# Designing a minibinder for a MarR family regulator

The target is a DNA-binding MarR family transcriptional regulator.

Target sequence: MISRAKASEMLDLFSSVKRAKGWAETQMYAPWELGPTQVRLLEYLAEHNGVSQSQLAKATDTDKALTGRALQTLIDRGWLLRERSSEDARAYVLSLAPAGRKLVKELGKMRNQVIERLARTLDSRDVDDFRRIAGKLLAPVQ

Starting binder: SDIERLKEIVTKIQLAKAEVVAEKYKKEKKKDPKKAEKRLKKILKDLSGFAPEIIAEFFKLIKQ

Computed backbone of the complex, before any changes:
Amino acid sequence: MISRAKASEMLDLFSSVKRAKGWAETQMYAPWELGPTQVRLLEYLAEHNGVSQSQLAKATDTDKALTGRALQTLIDRGWLLRERSSEDARAYVLSLAPAGRKLVKELGKMRNQVIERLARTLDSRDVDDFRRIAGKLLAPVQ
Amino acid sequence: SDIERLKEIVTKIQLAKAEVVAEKYKKEKKKDPKKAEKRLKKILKDLSGFAPEIIAEFFKLIKQ
Repeated sequence: MISRAKASEMLDLFSSVKRAKGWAETQMYAPWELGPTQVRLLEYLAEHNGVSQSQLAKATDTDKALTGRALQTLIDRGWLLRERSSEDARAYVLSLAPAGRKLVKELGKMRNQVIERLARTLDSRDVDDFRRIAGKLLAPVQ
Repeated sequence: SDIERLKEIVTKIQLAKAEVVAEKYKKEKKKDPKKAEKRLKKILKDLSGFAPEIIAEFFKLIKQ
């Protein structure tokens, strides 16, 4: 059993990884003024063309209202298309515009740069230890 | 100890993120110095939440 102080320190360290990820992503996406939610929506649509707004919100685990606002911004910026469904004229489906597909490719290049930097910095023991330590924090208390 | 290992791993992850951001900033500075200056202000806004050694390394990297 570890002390309360050590347990608190471990949780703070995991939180600092999330903060560093968010900070780096904010700077990487800044040229397009994209937030993490908008990037998730764009990347999902690159793989799943022609989905409804409801399907997209559910698939990305995003609040429905937040999804709607994010999508409208992406449409206004020319990256998404919203069209009536051929199967249900009352429903709308979303797809990437050509500019949106180009944007997702650029976002992928940036993500790969981060992955490559991490691969040069971390070794397999780092990854195994991180997984093992994180597993301890997620384990049920007995 | 697991705490010491976790600190080491976290530092490596933070450093990798700082390096990516520093490289992107330097490329932007060459293309558009005024836009890069505005971005640097945004970068620095949240950097104070990082360990001092990461902050120091970031400044070293952007001056290279």

None of these binders has been made or tested, so every structure and binding effect is a prediction.

## The first helix and its neighbors

Problem: The binder gets leucine in place of Asp2, proline in place of Gly49 and tyrosine in place of Phe50. Asp2 forms salt bridges with target Arg132 and Lys136, Gly49's backbone hydrogen-bonds to target Arg19, and Phe50 contacts target Ala20 and Trp23. What happens?

Solution: Predicted affinity falls sharply, and no reliable complex emerges. Leucine cannot form salt bridges and proline may distort the helix end, but the causes cannot be separated.

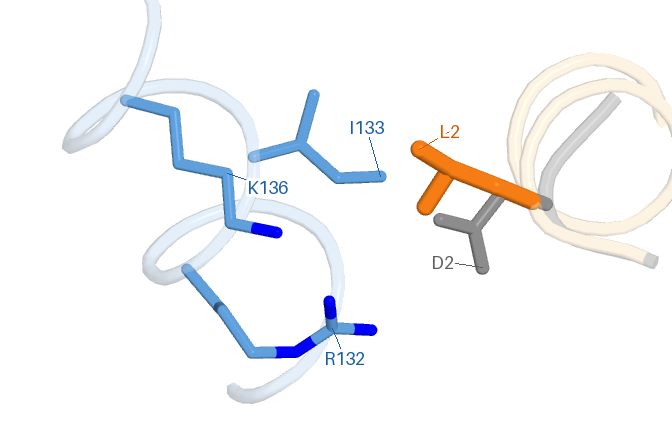
Leucine in place of Asp2 near target Arg132, Ile133 and Lys136, with the old side chain gray, the new orange and the target blue. Here and below, any dashes link polar atoms that lie close in one sampled model; some don't hold up in repeat predictions, and the text doesn't count them.

Problem: Binder Lys7 pairs with target Glu9, Gln14 grazes target Ser16, and Val20 meets target Met28, Val114 and Arg117. How do phenylalanine, arginine and isoleucine fare in their respective places?

Solution: This is a much poorer predicted binder, with an uncertain pose. Arginine may be too bulky beside the target helix.

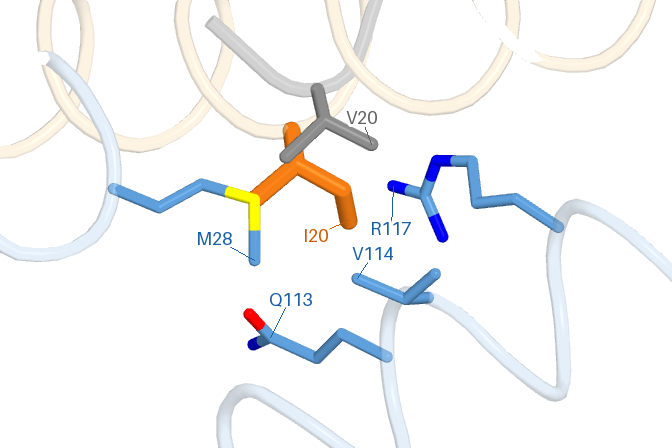
Isoleucine in place of Val20, with target Met28, Val114 and Arg117.

Problem: Binder Ala18 touches target Trp23, Glu19 pairs with target Arg117, and Ala56 has no lasting contact. What follows from valine, glutamine and glutamate, respectively?

Solution: The swaps are predicted to be neutral. Val18 still touches Trp23 and Gln19 rests against Arg117, suggesting that this salt bridge is dispensable.

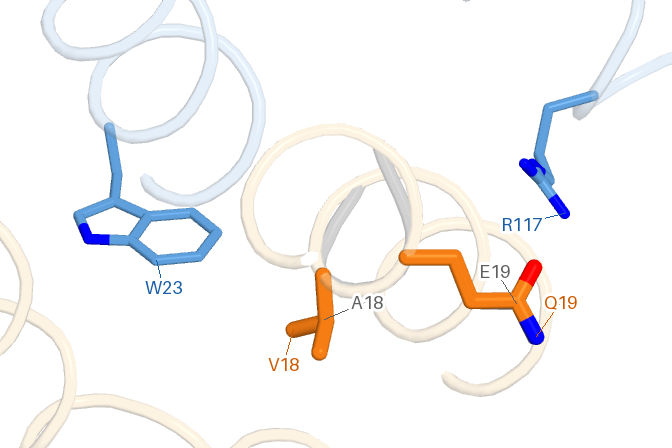
Glutamine in place of Glu19 and valine in place of Ala18, with target Arg117 and Trp23.

Problem: What about arginine in place of binder Ala16, alanine in place of Val20 and valine in place of Ile43? On the target, Ala16 meets Arg117 and Leu118, Val20 meets Met28 and Val114, and Ile43 meets Trp23 and Gln27.

Solution: Expect a far weaker binder. Its placement is uncertain, but Arg16 could repel target Arg117, while the other swaps shrink nonpolar contacts.

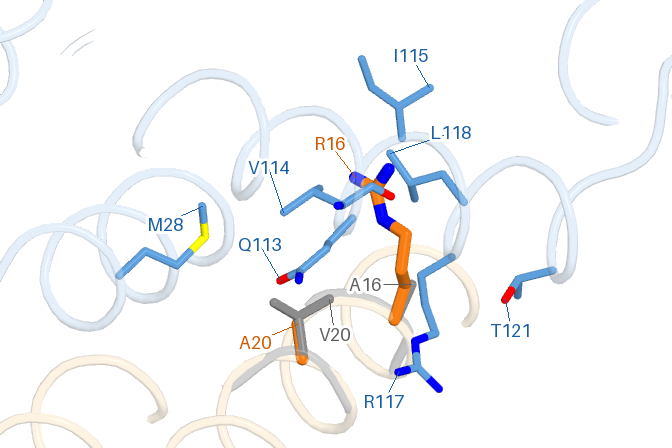
Arginine in place of Ala16 and alanine in place of Val20, overlaid on the baseline pose near target Met28, Arg117 and Leu118.

Problem: Binder Lys7 pairs with target Glu9, and Ile13 nestles among target Val17, Leu118 and Leu122. How does a mutant with isoleucine at 7 and glutamate at 13 compare?

Solution: It is predicted to be strongly deleterious, with no dependable pose. Burying a charge among nonpolar side chains is the likely cost.

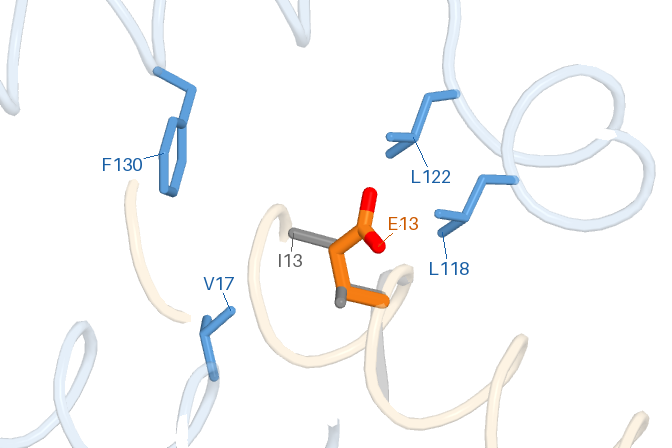
Glutamate in place of Ile13, overlaid on the baseline pose among target Val17, Leu118 and Leu122.

Problem: The binder takes valine in place of Ile3, glutamine in place of Glu19 and tyrosine in place of Val20. On the target, these positions touch Lys6 and Met10; Arg117; and Met28, Val114 and Arg117. Does binding change?

Solution: Predicted affinity rises, and all three swaps enter the baseline. Val3 adds target Glu9, Gln19 gives up the salt bridge, and Tyr20 spans target Met28, Gln113 and Val114. The ring plausibly covers more surface, though no swap is isolated.

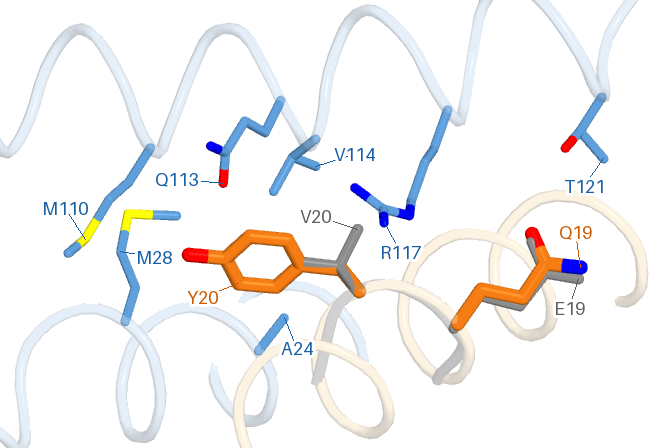
Tyrosine in place of Val20 and glutamine in place of Glu19, with target Met28, Gln113, Val114 and Arg117.

Problem: Binder Arg5 pairs with target Asp126 and Asp129, Ile13 sits by target Leu118, and Ile43 lies on target Trp23. What do glutamine, glutamate and valine do there, respectively?

Solution: The mutant is a far poorer predicted binder and docks unreliably. Glu13 again looks suspect, now compounded by removing the charge at position 5.

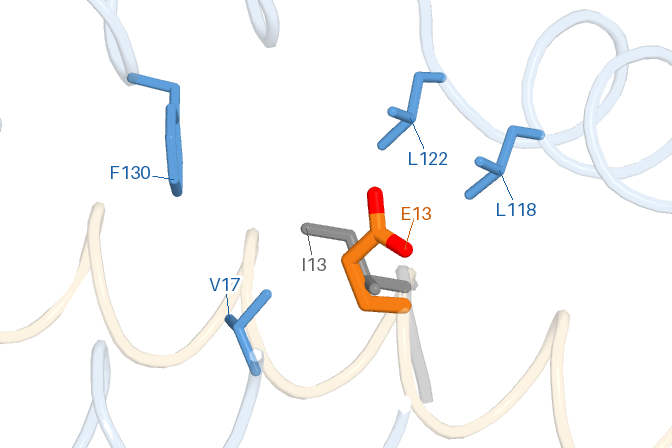
Glutamate in place of Ile13, overlaid on the baseline pose near target Val17, Leu122 and Phe130.

## The middle of the interface

Problem: Consider glutamate in place of binder Asp2 and tyrosine in place of both Lys17 and Lys24. On the target, Asp2 pairs with Arg132 and Lys136, Lys17 touches Ala20, Trp23, Ala24 and Val114, and Lys24 touches Gln27 and Met28. What results?

Solution: This mutant is expected to be a stronger binder and becomes the baseline. Glu2 keeps both salt bridges, Tyr17 contacts target Ala20, Lys21, Ala24 and Val114, and Tyr24 reaches target Met110. A ring probably suits the largely nonpolar site at 17 better than a charge.

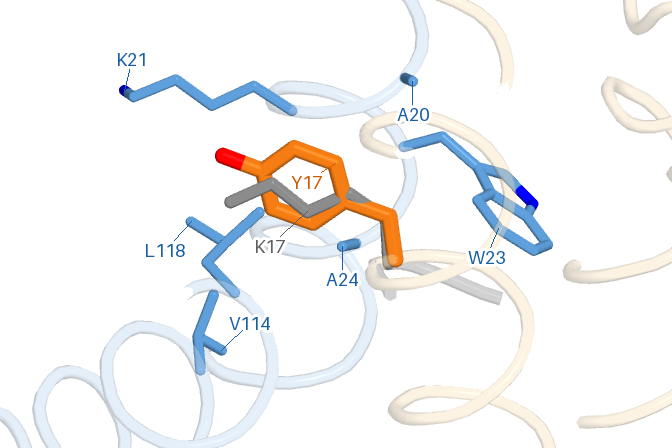
Tyrosine in place of Lys17, with target Ala20, Lys21, Ala24 and Val114.

Problem: Binder Val10 contacts target Leu13 and Val17, while Gly49 only brushes target Arg19. How do threonine at 10 and lysine at 49 perform?

Solution: The result is a better predicted binder, and both swaps are kept. Thr10, shaped like valine, retains both contacts. Lys49 lies along Arg19, and binder Gln14 settles against target Ser16 and Ala20. Added packing may outweigh the like charges.

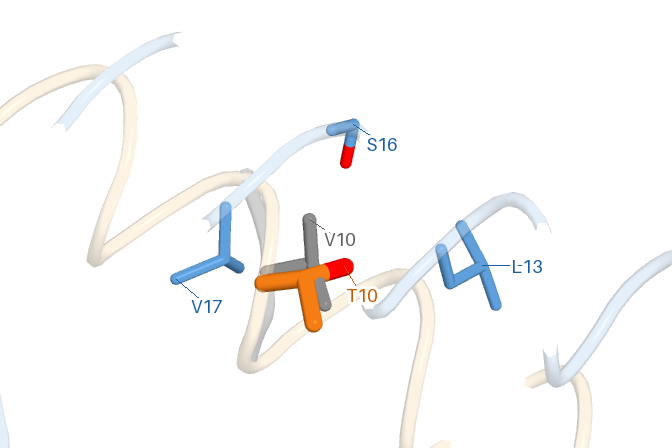
Threonine in place of Val10, with target Leu13, Ser16 and Val17.

Problem: Binder Gln14 hydrogen-bonds to target Ser16, and Tyr24 now rests on target Gln27. What happens with methionine at 14 and lysine back at 24?

Solution: Predicted affinity holds steady. Met14 trades the hydrogen bond for contact with target Val17, and Lys24 touches target Gln27 and Met28. Neither original side chain seems essential.

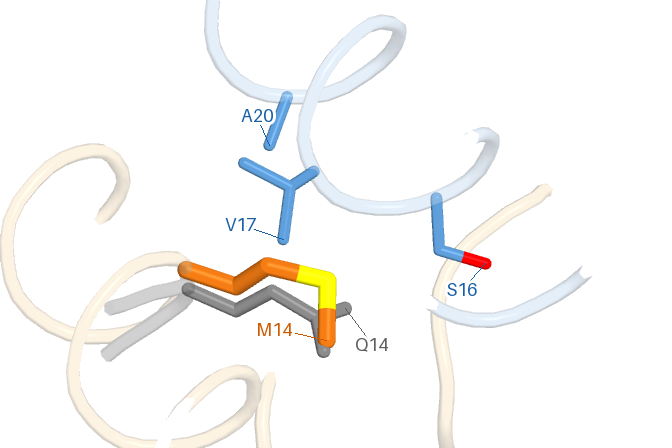
Methionine in place of Gln14, with target Ser16, Val17 and Ala20.

Problem: Try leucine in place of both binder Ala16 and Ile43, and asparagine in place of Phe50. Ala16 touches target Arg117 and Leu118, while the other two flank target Trp23. What is the effect?

Solution: A weaker binder is expected. Leu16 keeps its partners, but Leu43 and Asn50 stop packing against Trp23. New polar contacts with target Arg19 apparently cannot make up for uncovering that ring.

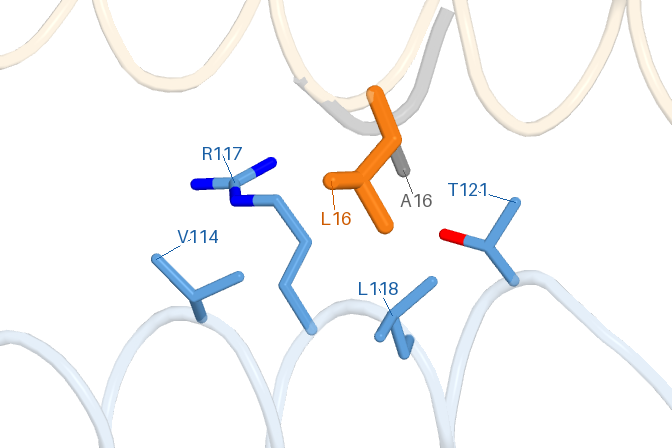
Leucine in place of Ala16, with target Arg117 and Leu118.

Problem: On the target, binder Val3 touches Lys6, Glu9 and Met10, Tyr17 lies between Ala20 and Val114, and Val21 meets Trp23, Ala24 and Gln27. How do proline, histidine and alanine compare, respectively?

Solution: Predicted affinity drops steeply. Pro3 trades target Glu9 for Ile2 and His17 adds target Leu118, but Ala21 retains only Trp23. Binder Ile43 also loses its backbone hydrogen bond to Trp23, so looser packing here may contribute.

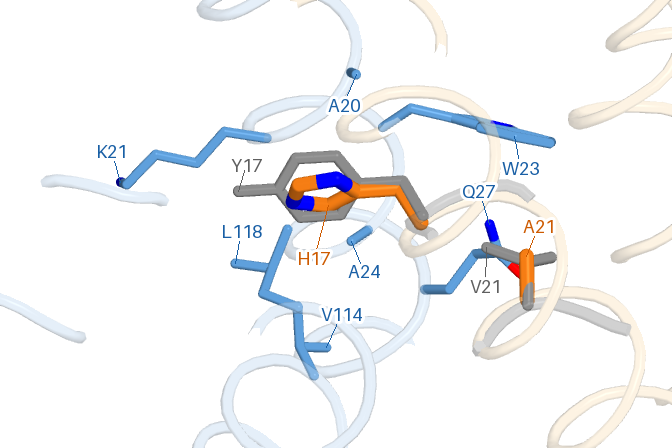
Histidine in place of Tyr17 and alanine in place of Val21, with target Trp23, Ala24, Gln27 and Val114.

## The nonpolar pocket and its acidic rim

Problem: Binder Leu6 sits among target Met10, Leu13, Phe14, Phe130 and Ile133, and Lys12 pairs with target Asp126. What do glycine at 6 and tryptophan at 12 bring?

Solution: They are predicted to be highly deleterious, leaving the pose unresolved. Glycine would empty the pocket and weaken the helix, and tryptophan cannot keep the salt bridge.

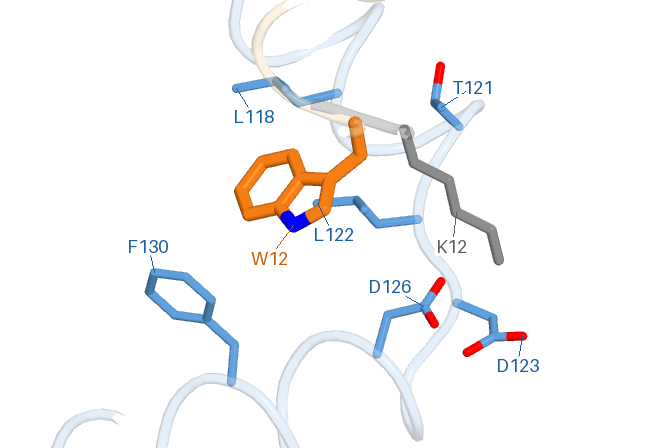
Tryptophan in place of Lys12, overlaid on the baseline pose near target Thr121, Leu122 and Asp126.

Problem: What if arginine goes in place of both binder Leu6, in that same pocket, and Lys27, which skims target Gln113?

Solution: Predicted affinity plunges, and no trustworthy complex forms. The swap at 27 is conservative, so a charge in the nonpolar pocket is the likelier cause.

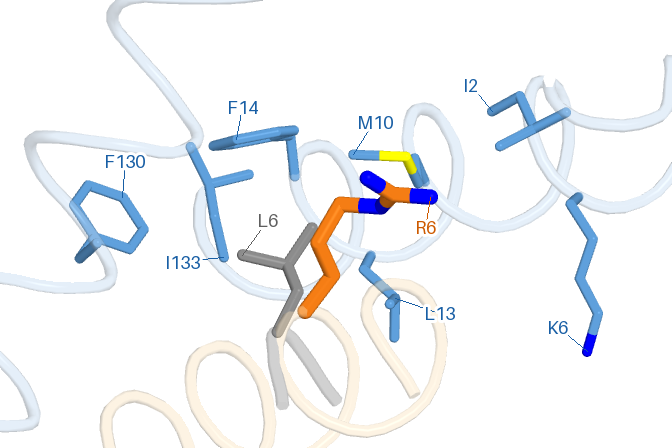
Arginine in place of Leu6, overlaid on the baseline pose among target Met10, Phe14, Phe130 and Ile133.

Problem: Binder Arg5 bridges target Asp126 and Asp129, while Asp46 grazes target Trp23 and Phe58 packs against it. How do asparagine, glutamate and arginine fare, respectively?

Solution: The mutant is expected to be a much weaker binder, with no clear pose. Losing the salt bridges could matter, as could losing a ring that may also support the binder's core.

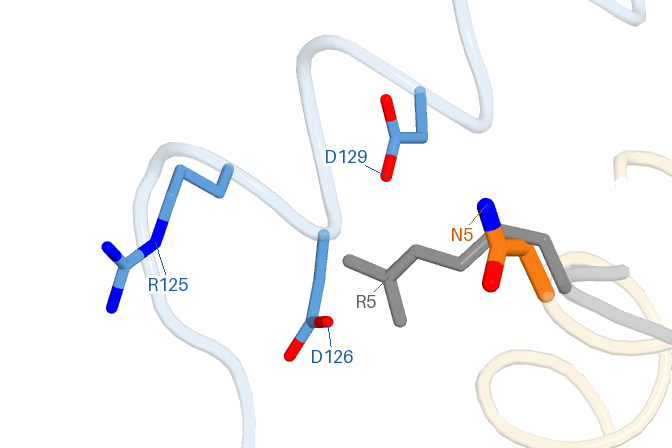
Asparagine in place of Arg5, with target Arg125, Asp126 and Asp129.

## Around target Trp23 and along the first helix

Problem: Binder Ala16 contacts target Arg117 and Leu118, and Lys49 contacts target Arg19. What changes with valine at 16 and isoleucine at 49?

Solution: The predicted effect is neutral. Val16 adds target Thr121 and Ile49 adds target Trp23, but small losses elsewhere may offset these gains.

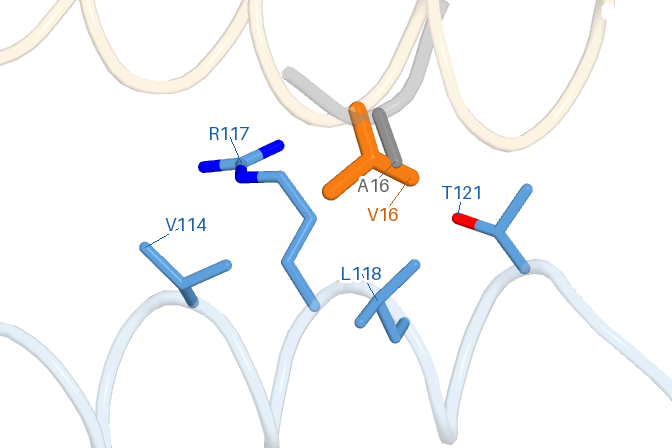
Valine in place of Ala16, with target Arg117, Leu118 and Thr121.

Problem: Binder Val3 meets target Lys6, Glu9 and Met10, and Asp46 hardly reaches target Trp23. What about leucine at 3 and tryptophan at 46?

Solution: This is a much poorer predicted binder. Leu3 keeps the same partners and Trp46 packs against Trp23, so the contacts do not explain the drop.

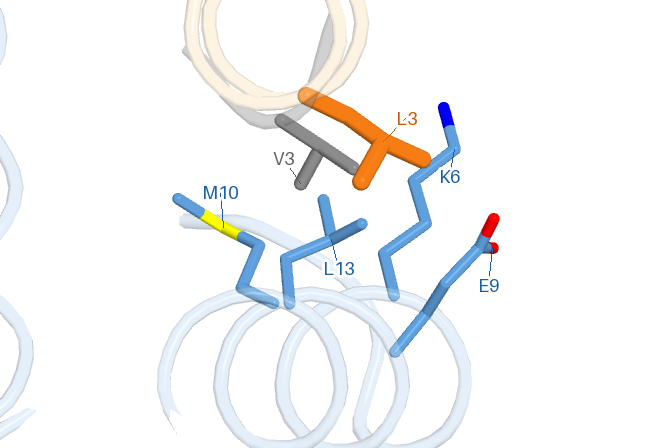
Leucine in place of Val3, with target Lys6, Glu9 and Met10.

Problem: What does phenylalanine do in place of both binder Lys7, now touching target Leu13, and Tyr20, touching target Met28, Gln113 and Val114?

Solution: Predicted affinity is essentially unchanged. Both keep their partners, and Phe20 adds target Met110. The ring at 20 seems to matter more than its hydroxyl.

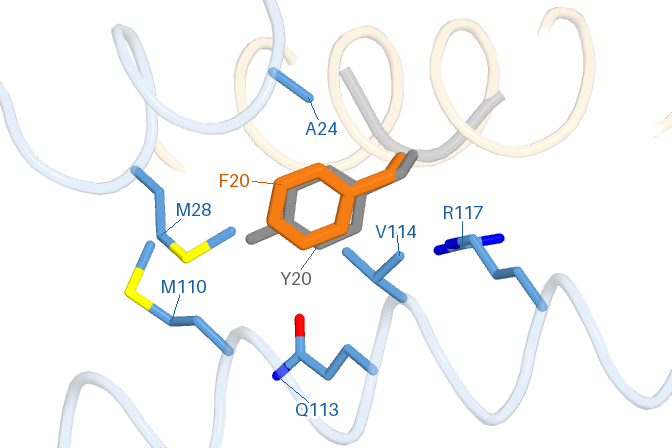
Phenylalanine in place of Tyr20, with target Met28, Met110, Gln113 and Val114.

Problem: On the target, binder Arg5 pairs with Asp126 and Asp129, Thr10 touches Leu13 and Val17, and Val21 meets Trp23, Ala24 and Gln27. What follows from asparagine, serine and methionine, respectively?

Solution: The swaps are predicted to be strongly deleterious. Met21 keeps its partners, but Asn5 forfeits both salt bridges, and Ser10 loses Val17 while hydrogen-bonding to the Leu13 backbone. Every mutant lacking Arg5 fares badly, although each carries other swaps.

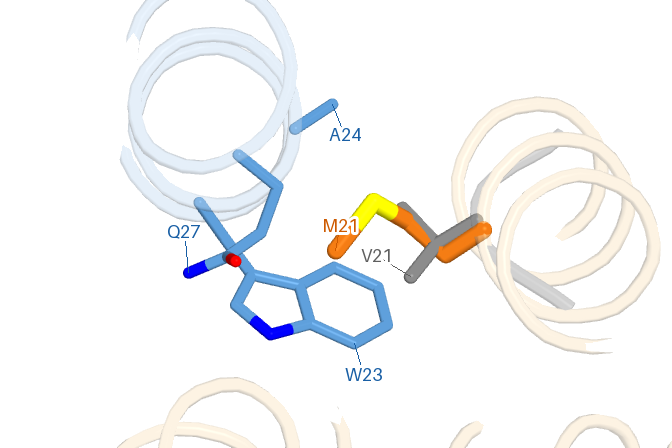
Methionine in place of Val21, with target Trp23, Ala24 and Gln27.

## What the target wants

The best design is the baseline that gained Thr10 and Lys49, and it also carries Glu2, Val3, Tyr17, Gln19, Tyr20 and Tyr24. It is a far better predicted binder than the start, with a confidently modelled interface.

Final binder: SEVERLKEITTKIQLAYAQYVAEYYKKEKKKDPKKAEKRLKKILKDLSKFAPEIIAEFFKLIKQ

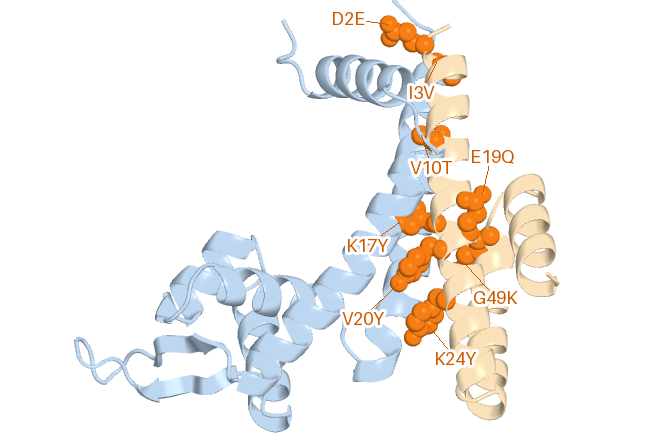
The final complex, with the target pale blue, the binder pale orange and the changed side chains as orange spheres.

The predictions favor a nonpolar stripe along the binder's first helix: Leu6 in the pocket by target Phe14 and Phe130, Ile13 against target Val17, Leu118 and Leu122, and aromatic rings at 17 and 20 near target Val114. They favor complementary charges alongside it, with an acid at 2 for target Arg132 and Lys136, Arg5 for target Asp126 and Asp129, and Lys12 for Asp126. Binder Val21, Ile43 and Phe50 supply nonpolar cover for target Trp23.

Binder positions 14, 19, 24 and 49 appear to tolerate some variety. Since swaps always come in groups, individual roles remain inferences, but the predictions argue against charges at 6 or 13, removing Arg5, and stripping the packing around target Trp23.